The binder covers an exposed β-strand edge of the target, a helix beside it, and a neighbouring patch of loops. The target is a YgjP-like metallopeptidase domain-containing protein from Actinomycetota, possibly just one domain of it, and the binder is a 78-residue minibinder. All structures and outcomes here are computed predictions, and none comes from an assay.

Target sequence: MRRSRRRTRTLTVFREGGRLVAVVPERISAREQNELIPPLVQRFLRREAKRGLPQAPDELNRRALELYRRYLRPLTGEDPPGFSVTWSSRQQHRWGSCSAWSGEIRLSARLQTMPSWVSDYVLLHELAHLHQPNHSAEFHRLLSGYPDRDRAKAYLLGYQHGAGMGESETPDAEDDYS

Starting binder: MEELVIYVPKSTQTEKEVISVVENLLKKFSKEGIYLSIYSKLDISKEEADELEKIVKEKFKDYEGFKFKIYTKEDYNQ

The binder's first strand pairs with target Leu20, Ala22 and Val24. Its first helix lies along target Ala30 to Val41, and its other strands and loops reach target Pro81 and Trp101. Each step mutates the template, the best binder so far.

The first step is lysine 28 to arginine with tyrosine 39 to isoleucine. The predicted call is no real change in binding. Arginine rests on target Pro38 in the helix just as lysine does. Isoleucine, on the second strand, gives up the tyrosine's contact with target Asp79, which appears dispensable. The template stays.

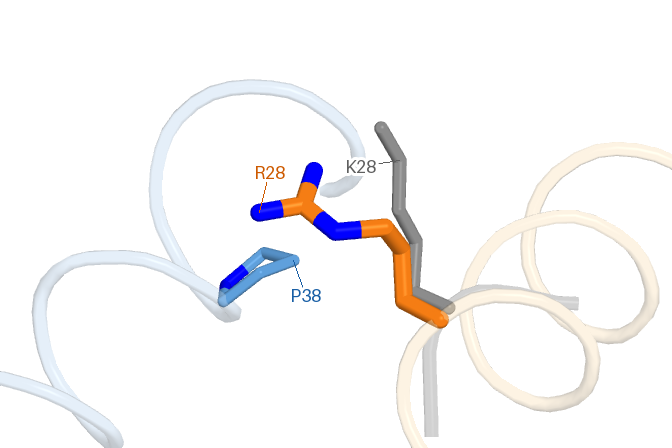
Lysine 28 to arginine by target Pro38, old binder laid onto the new pose, with the old side chain gray, the new one orange and target residues blue. In every panel, a dashed line is a polar contact in that particular model; the text counts only contacts that most of the models share.

Phenylalanine 29 to arginine with isoleucine 34 to valine weakens predicted affinity, and no reliable pose emerges. In the template, the helix residue Phe29 covers target Pro38 and Val41, while the loop residue Ile34 only grazes target Leu45. A charge on that nonpolar patch is a plausible cause. Neither mutation is kept.

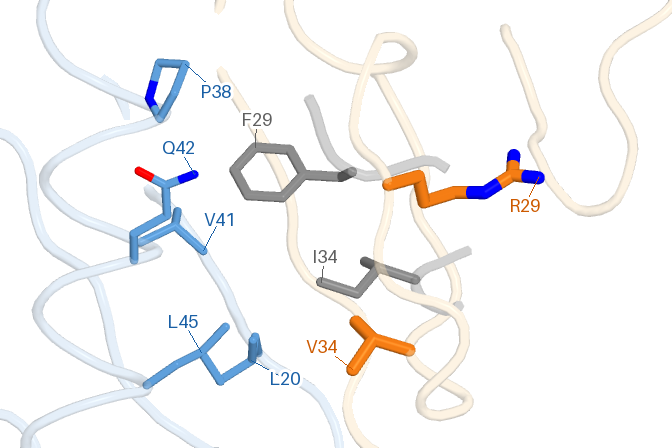
Phenylalanine 29 to arginine and isoleucine 34 to valine, overlaid on the earlier pose, with target Leu20, Pro38, Val41, Gln42 and Leu45.

Under valine 5 to isoleucine and lysine 69 to glutamate, modelled affinity holds steady. The larger first-strand residue keeps its backbone hydrogen bonds and adds contact with target Val21. On the third strand, the charge reversal removes a salt bridge to target Glu78. The pose shifts, so gains and losses may cancel. The template is unchanged.

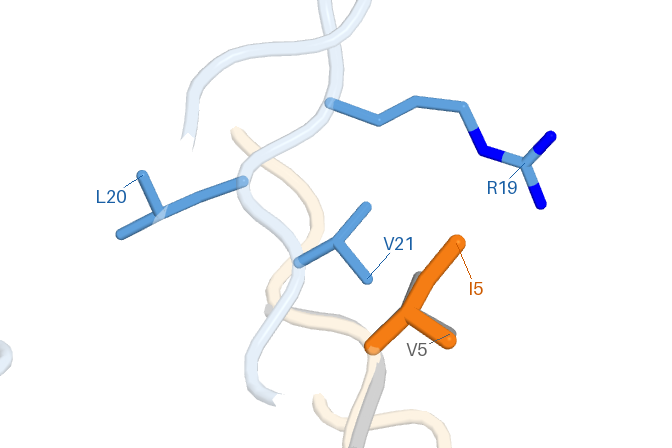
Valine 5 to isoleucine, with target Arg19, Leu20 and Val21.

For glutamate 2 to alanine and tyrosine 76 to phenylalanine, the model expects binding to hold. Alanine drops a salt bridge to target Arg15, but also ends a close approach to the like-charged target Glu48. Phenylalanine, in a loop, still lies against target Pro81 and Trp101, trading Leu130 for Ala100, so the hydroxyl seems unnecessary. Neither carries forward.

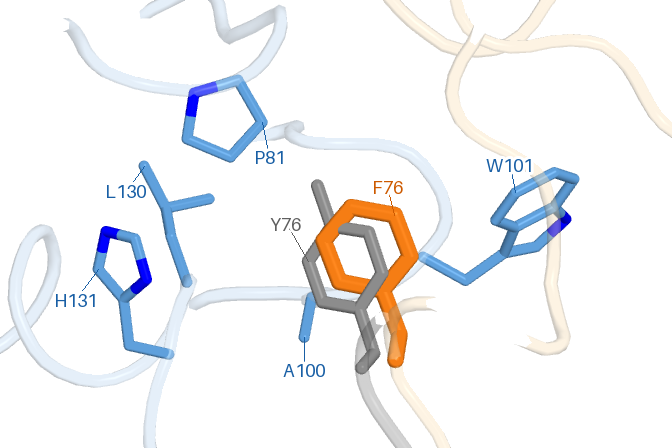
Tyrosine 76 to phenylalanine, with target Pro81, Ala100, Trp101, Leu130 and His131.

For glutamate 3 to tryptophan, leucine 4 to valine and tyrosine 7 to methionine, predicted binding is steady. The pose moves and all three strand positions lose most of their contacts, including Tyr7's packing on target Val21, Leu65 and Pro80. Binder Lys67 gains a salt bridge to target Glu78, but the contacts do not really explain the tolerance. The template stands.

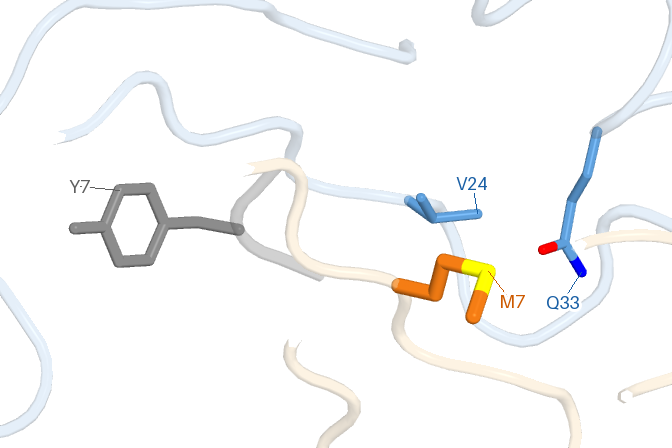
Tyrosine 7 to methionine, old binder laid onto the new pose, with target Val24 and Gln33.

The takeaway for leucine 4 to alanine with phenylalanine 29 to lysine is that predicted binding deteriorates, with the pose left uncertain. Both original side chains meet target Val41, one from the strand and one from the helix. Shrinking one and charging the other probably dismantles a shared hydrophobic cluster. Both are dropped.

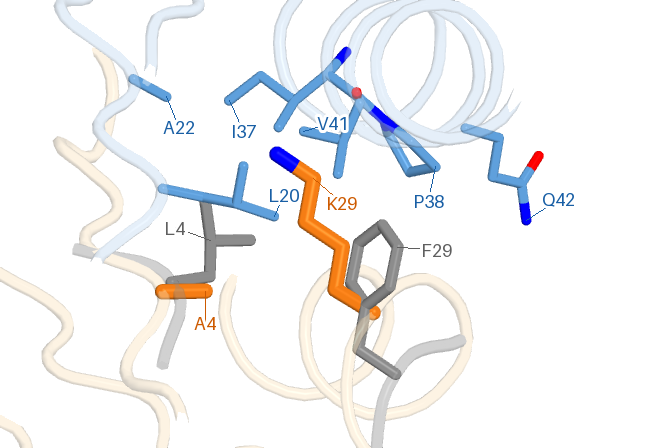
Leucine 4 to alanine and phenylalanine 29 to lysine, overlaid on the earlier pose, with target Leu20, Ala22, Ile37, Pro38, Val41 and Gln42.

Next comes lysine 10 to proline with aspartate 43 to glutamate. The predicted call is enhanced binding. Proline keeps the loop against target Trp101 and Ser102 but loses a backbone hydrogen bond to the latter. Glutamate, like aspartate, touches target Trp101. Binder Leu4 gains contact with target Val21, and binder Ile6 with target Ile37. A stiffer loop may seat the strand better, though either mutation could be responsible. This becomes the template.

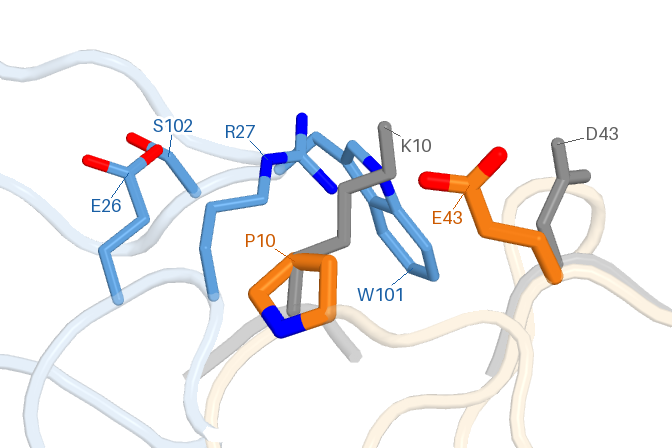
Lysine 10 to proline and aspartate 43 to glutamate, with target Glu26, Arg27, Trp101 and Ser102.

Glutamate 2 to aspartate with glutamate 43 to tyrosine weakens modelled affinity. Aspartate retains the salt bridge to target Arg15, and tyrosine adds a hydrogen bond to target Trp101. The cost may lie elsewhere, as binder Leu4, Tyr7 and Leu25 lose nonpolar contacts with target Val21, Leu65 and Pro38 respectively. The template stays.

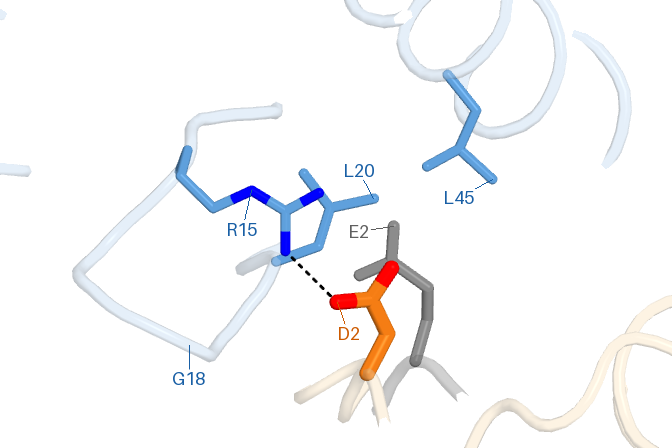
Glutamate 2 to aspartate, with target Arg15, Gly18, Leu20 and Leu45.

Under leucine 4 to lysine and glutamate 43 to methionine, predicted affinity goes down, and the binder cannot be placed with confidence. Leu4 sits among target Leu20, Val21 and Val41, where a charge is likely costly to bury. Any effect of methionine beside target Trp101 cannot be separated from that. Neither is kept.

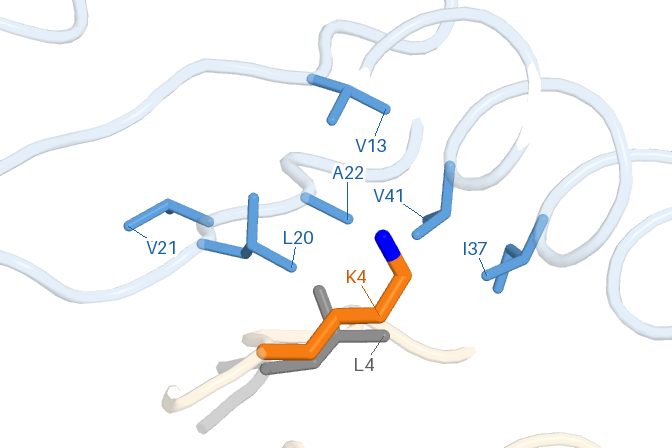
Leucine 4 to lysine, overlaid on the earlier pose, with target Val13, Leu20, Val21, Ala22, Ile37 and Val41.

For isoleucine 6 to tryptophan and glutamate 17 to tryptophan, the model expects binding to fall sharply and offers no trustworthy pose. Ile6 on the strand meets target Ile37, while Glu17 on the helix only brushes target Ala30. An indole ring may be too bulky between the paired strand and the target helix. The template is unchanged.

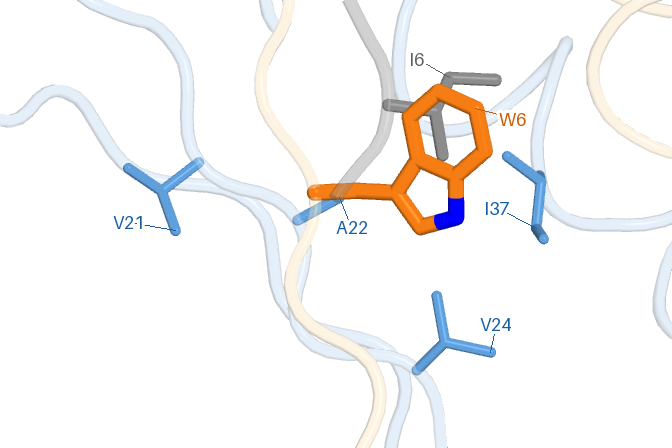
Isoleucine 6 to tryptophan, with target Val21, Ala22, Val24 and Ile37.

For proline 9 to glycine and serine 40 to arginine, predicted binding is much higher. Glycine gives up proline's packing on target Val24, Pro25 and Glu26, but forms a backbone hydrogen bond with Val24. It has the amide hydrogen that proline lacks, which plausibly extends the strand pairing. Arg40 on the second strand just reaches target Gln33, where serine has no steady contact, and its share is unknown. Both enter the template.

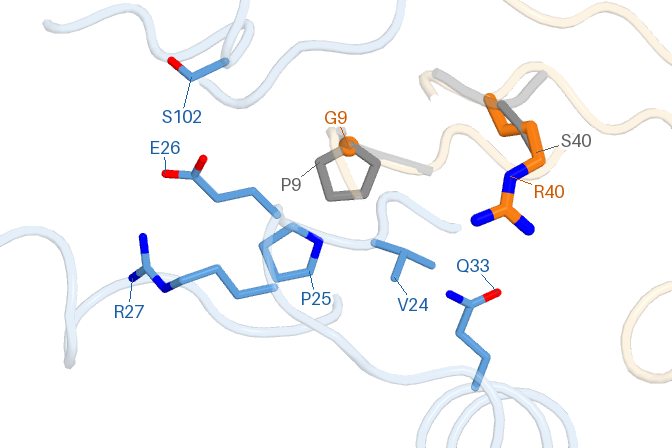
Proline 9 to glycine and serine 40 to arginine, with target Val24, Pro25, Glu26, Arg27, Gln33 and Ser102.

The takeaway for glutamate 17 to arginine with glutamate 43 to histidine is poorer predicted binding. Arginine keeps the contact with target Ala30, and histidine adds a hydrogen bond to target Trp101. However, binder Pro10 and Gln13 lose hydrogen bonds to the backbone of target Arg27 and Ile28, suggesting a less well seated loop. Both mutations are dropped.

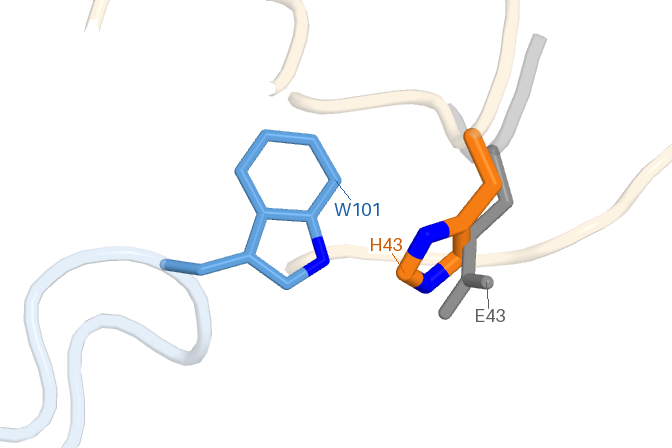
Glutamate 43 to histidine, with target Trp101.

Glutamate 2 to valine, asparagine 24 to alanine and isoleucine 34 to valine come together. The predicted call is greatly reduced binding, with no dependable pose. The new side chains cannot make Glu2's salt bridge to target Arg15 or Asn24's hydrogen bond to target Asn34. Since alanine at position 2 is tolerated in an earlier pair, the salt bridge alone seems an unlikely explanation. The template stands.

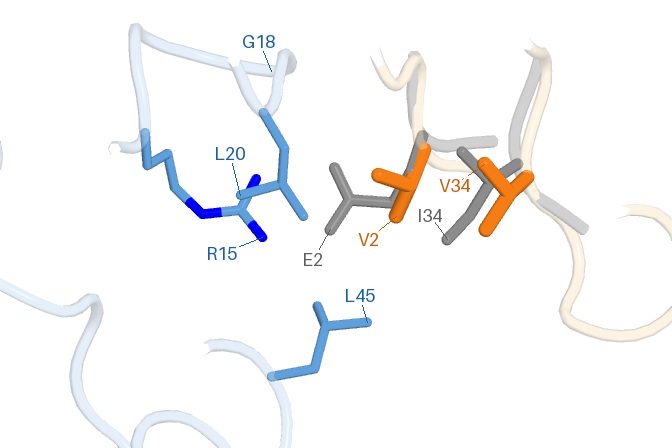
Glutamate 2 to valine and isoleucine 34 to valine, with target Arg15, Gly18, Leu20 and Leu45.

Glycine 9 to tyrosine with lysine 73 to isoleucine leaves predicted affinity about as is. Tyrosine keeps the backbone bond to target Val24 and adds packing on target Val23, Pro25 and Glu26, while isoleucine loses the loop's contact with target Trp101. The pose shifts. This suggests that position 9 needs a backbone donor more than it needs glycine itself. Neither carries forward.

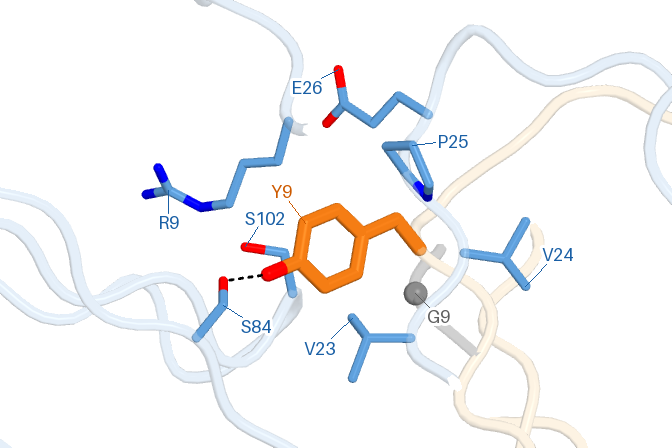
Glycine 9 to tyrosine, with target Arg9, Val23, Val24, Pro25, Glu26, Ser84 and Ser102.

Under glutamate 3 to glutamine, lysine 28 to tyrosine and tyrosine 39 to isoleucine, modelled affinity goes up. Glutamine loses the salt bridge to target Arg19 but keeps the backbone bond to target Leu20. Tyr28 spans target Pro38 and Gln42, and binder Glu32 gains a hydrogen bond to Gln42. Ile39 trades target Asp79 for Pro81. Broader helix coverage may help, though no mutation is tested alone. All three join the template.

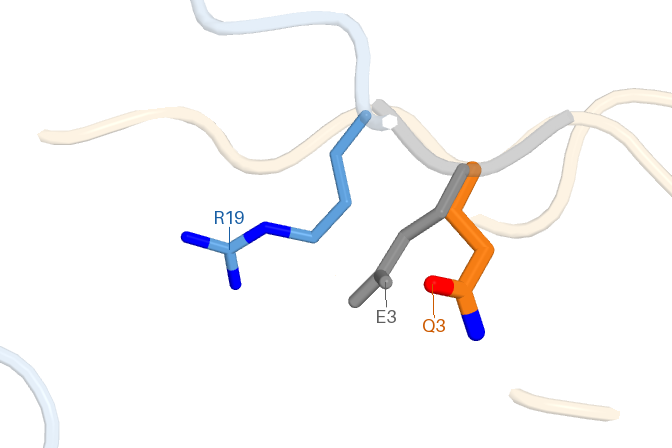
Glutamate 3 to glutamine, with target Arg19.

For glutamate 32 to lysine and lysine 73 to histidine, the model expects binding to hold. Lysine loses the hydrogen bond to target Gln42, while histidine keeps the contact with target Trp101 and adds a hydrogen bond. These polar changes may offset each other or matter little. The template stays.

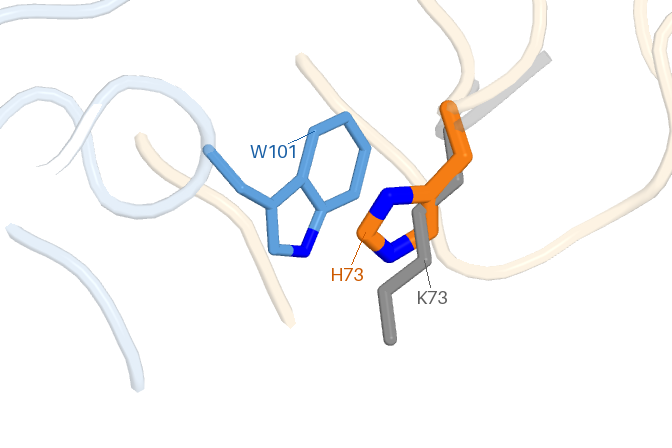
Lysine 73 to histidine, with target Trp101.

For isoleucine 6 to valine and glutamate 17 to leucine, predicted binding is much lower. Valine still touches target Ala22 but no longer reaches Ile37, and binder Tyr7 loses target Leu65 and Asp79. Leucine settles on target Ala30, which glutamate only skims. Position 6 may need a close fit, but both of its variants come with a change at position 17, so the cause stays open. Neither is kept.

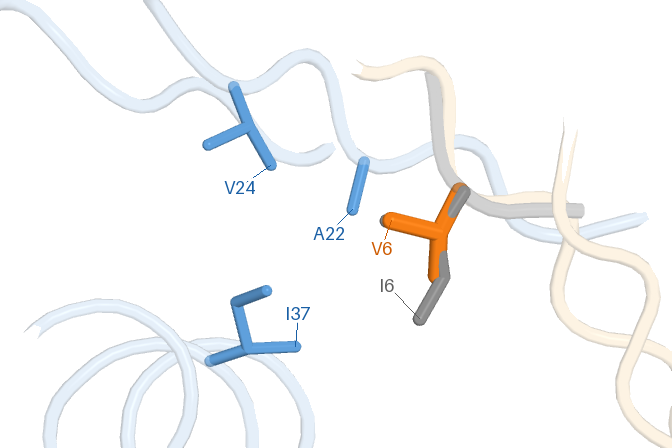
Isoleucine 6 to valine, with target Ala22, Val24 and Ile37.

The best design overall is the final template, with a confidently modelled interface and far better predicted binding than the start. Its new residues are Gln3, Gly9, Pro10, Tyr28, Ile39, Arg40 and Glu43.

Final binder: MEQLVIYVGPSTQTEKEVISVVENLLKYFSKEGIYLSIIRKLEISKEEADELEKIVKEKFKDYEGFKFKIYTKEDYNQ

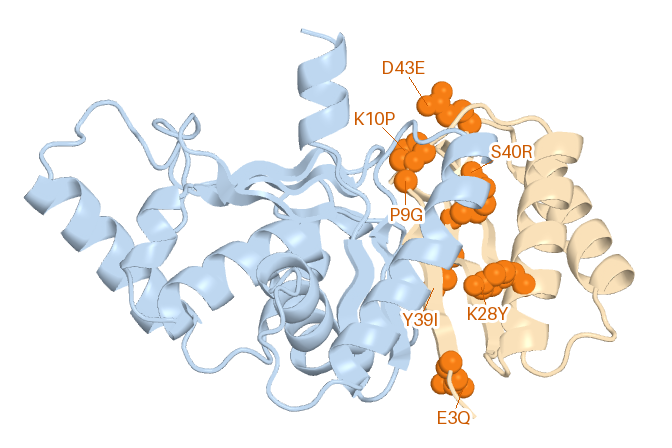
The final complex, target pale blue and binder pale orange, with side chains that differ from the start as orange spheres.

The predictions favor a binder strand paired along target Leu20, Ala22 and Val24, with a backbone donor at position 9 followed by proline at 10. They favor nonpolar side chains toward the target strand and helix: leucine at 4, isoleucine at 6 and phenylalanine at 29, with tyrosine at 28 over target Pro38 and Gln42. Around target Pro81 and Trp101, the best design uses Ile39, Lys41, Glu43 and an aromatic ring at 76, although Lys41 is never varied. Individual salt bridges to target Arg15, Arg19 and Glu78 look expendable.

The predictions argue against a positive charge at binder positions 4 or 29, a larger or smaller residue at 6, and proline at 9. Replacing Glu17, Ile34 or Glu43 also accompanies weaker predicted binding each time, even where Glu43's replacement adds a hydrogen bond. All of these preferences are inferred from mutations made in combination.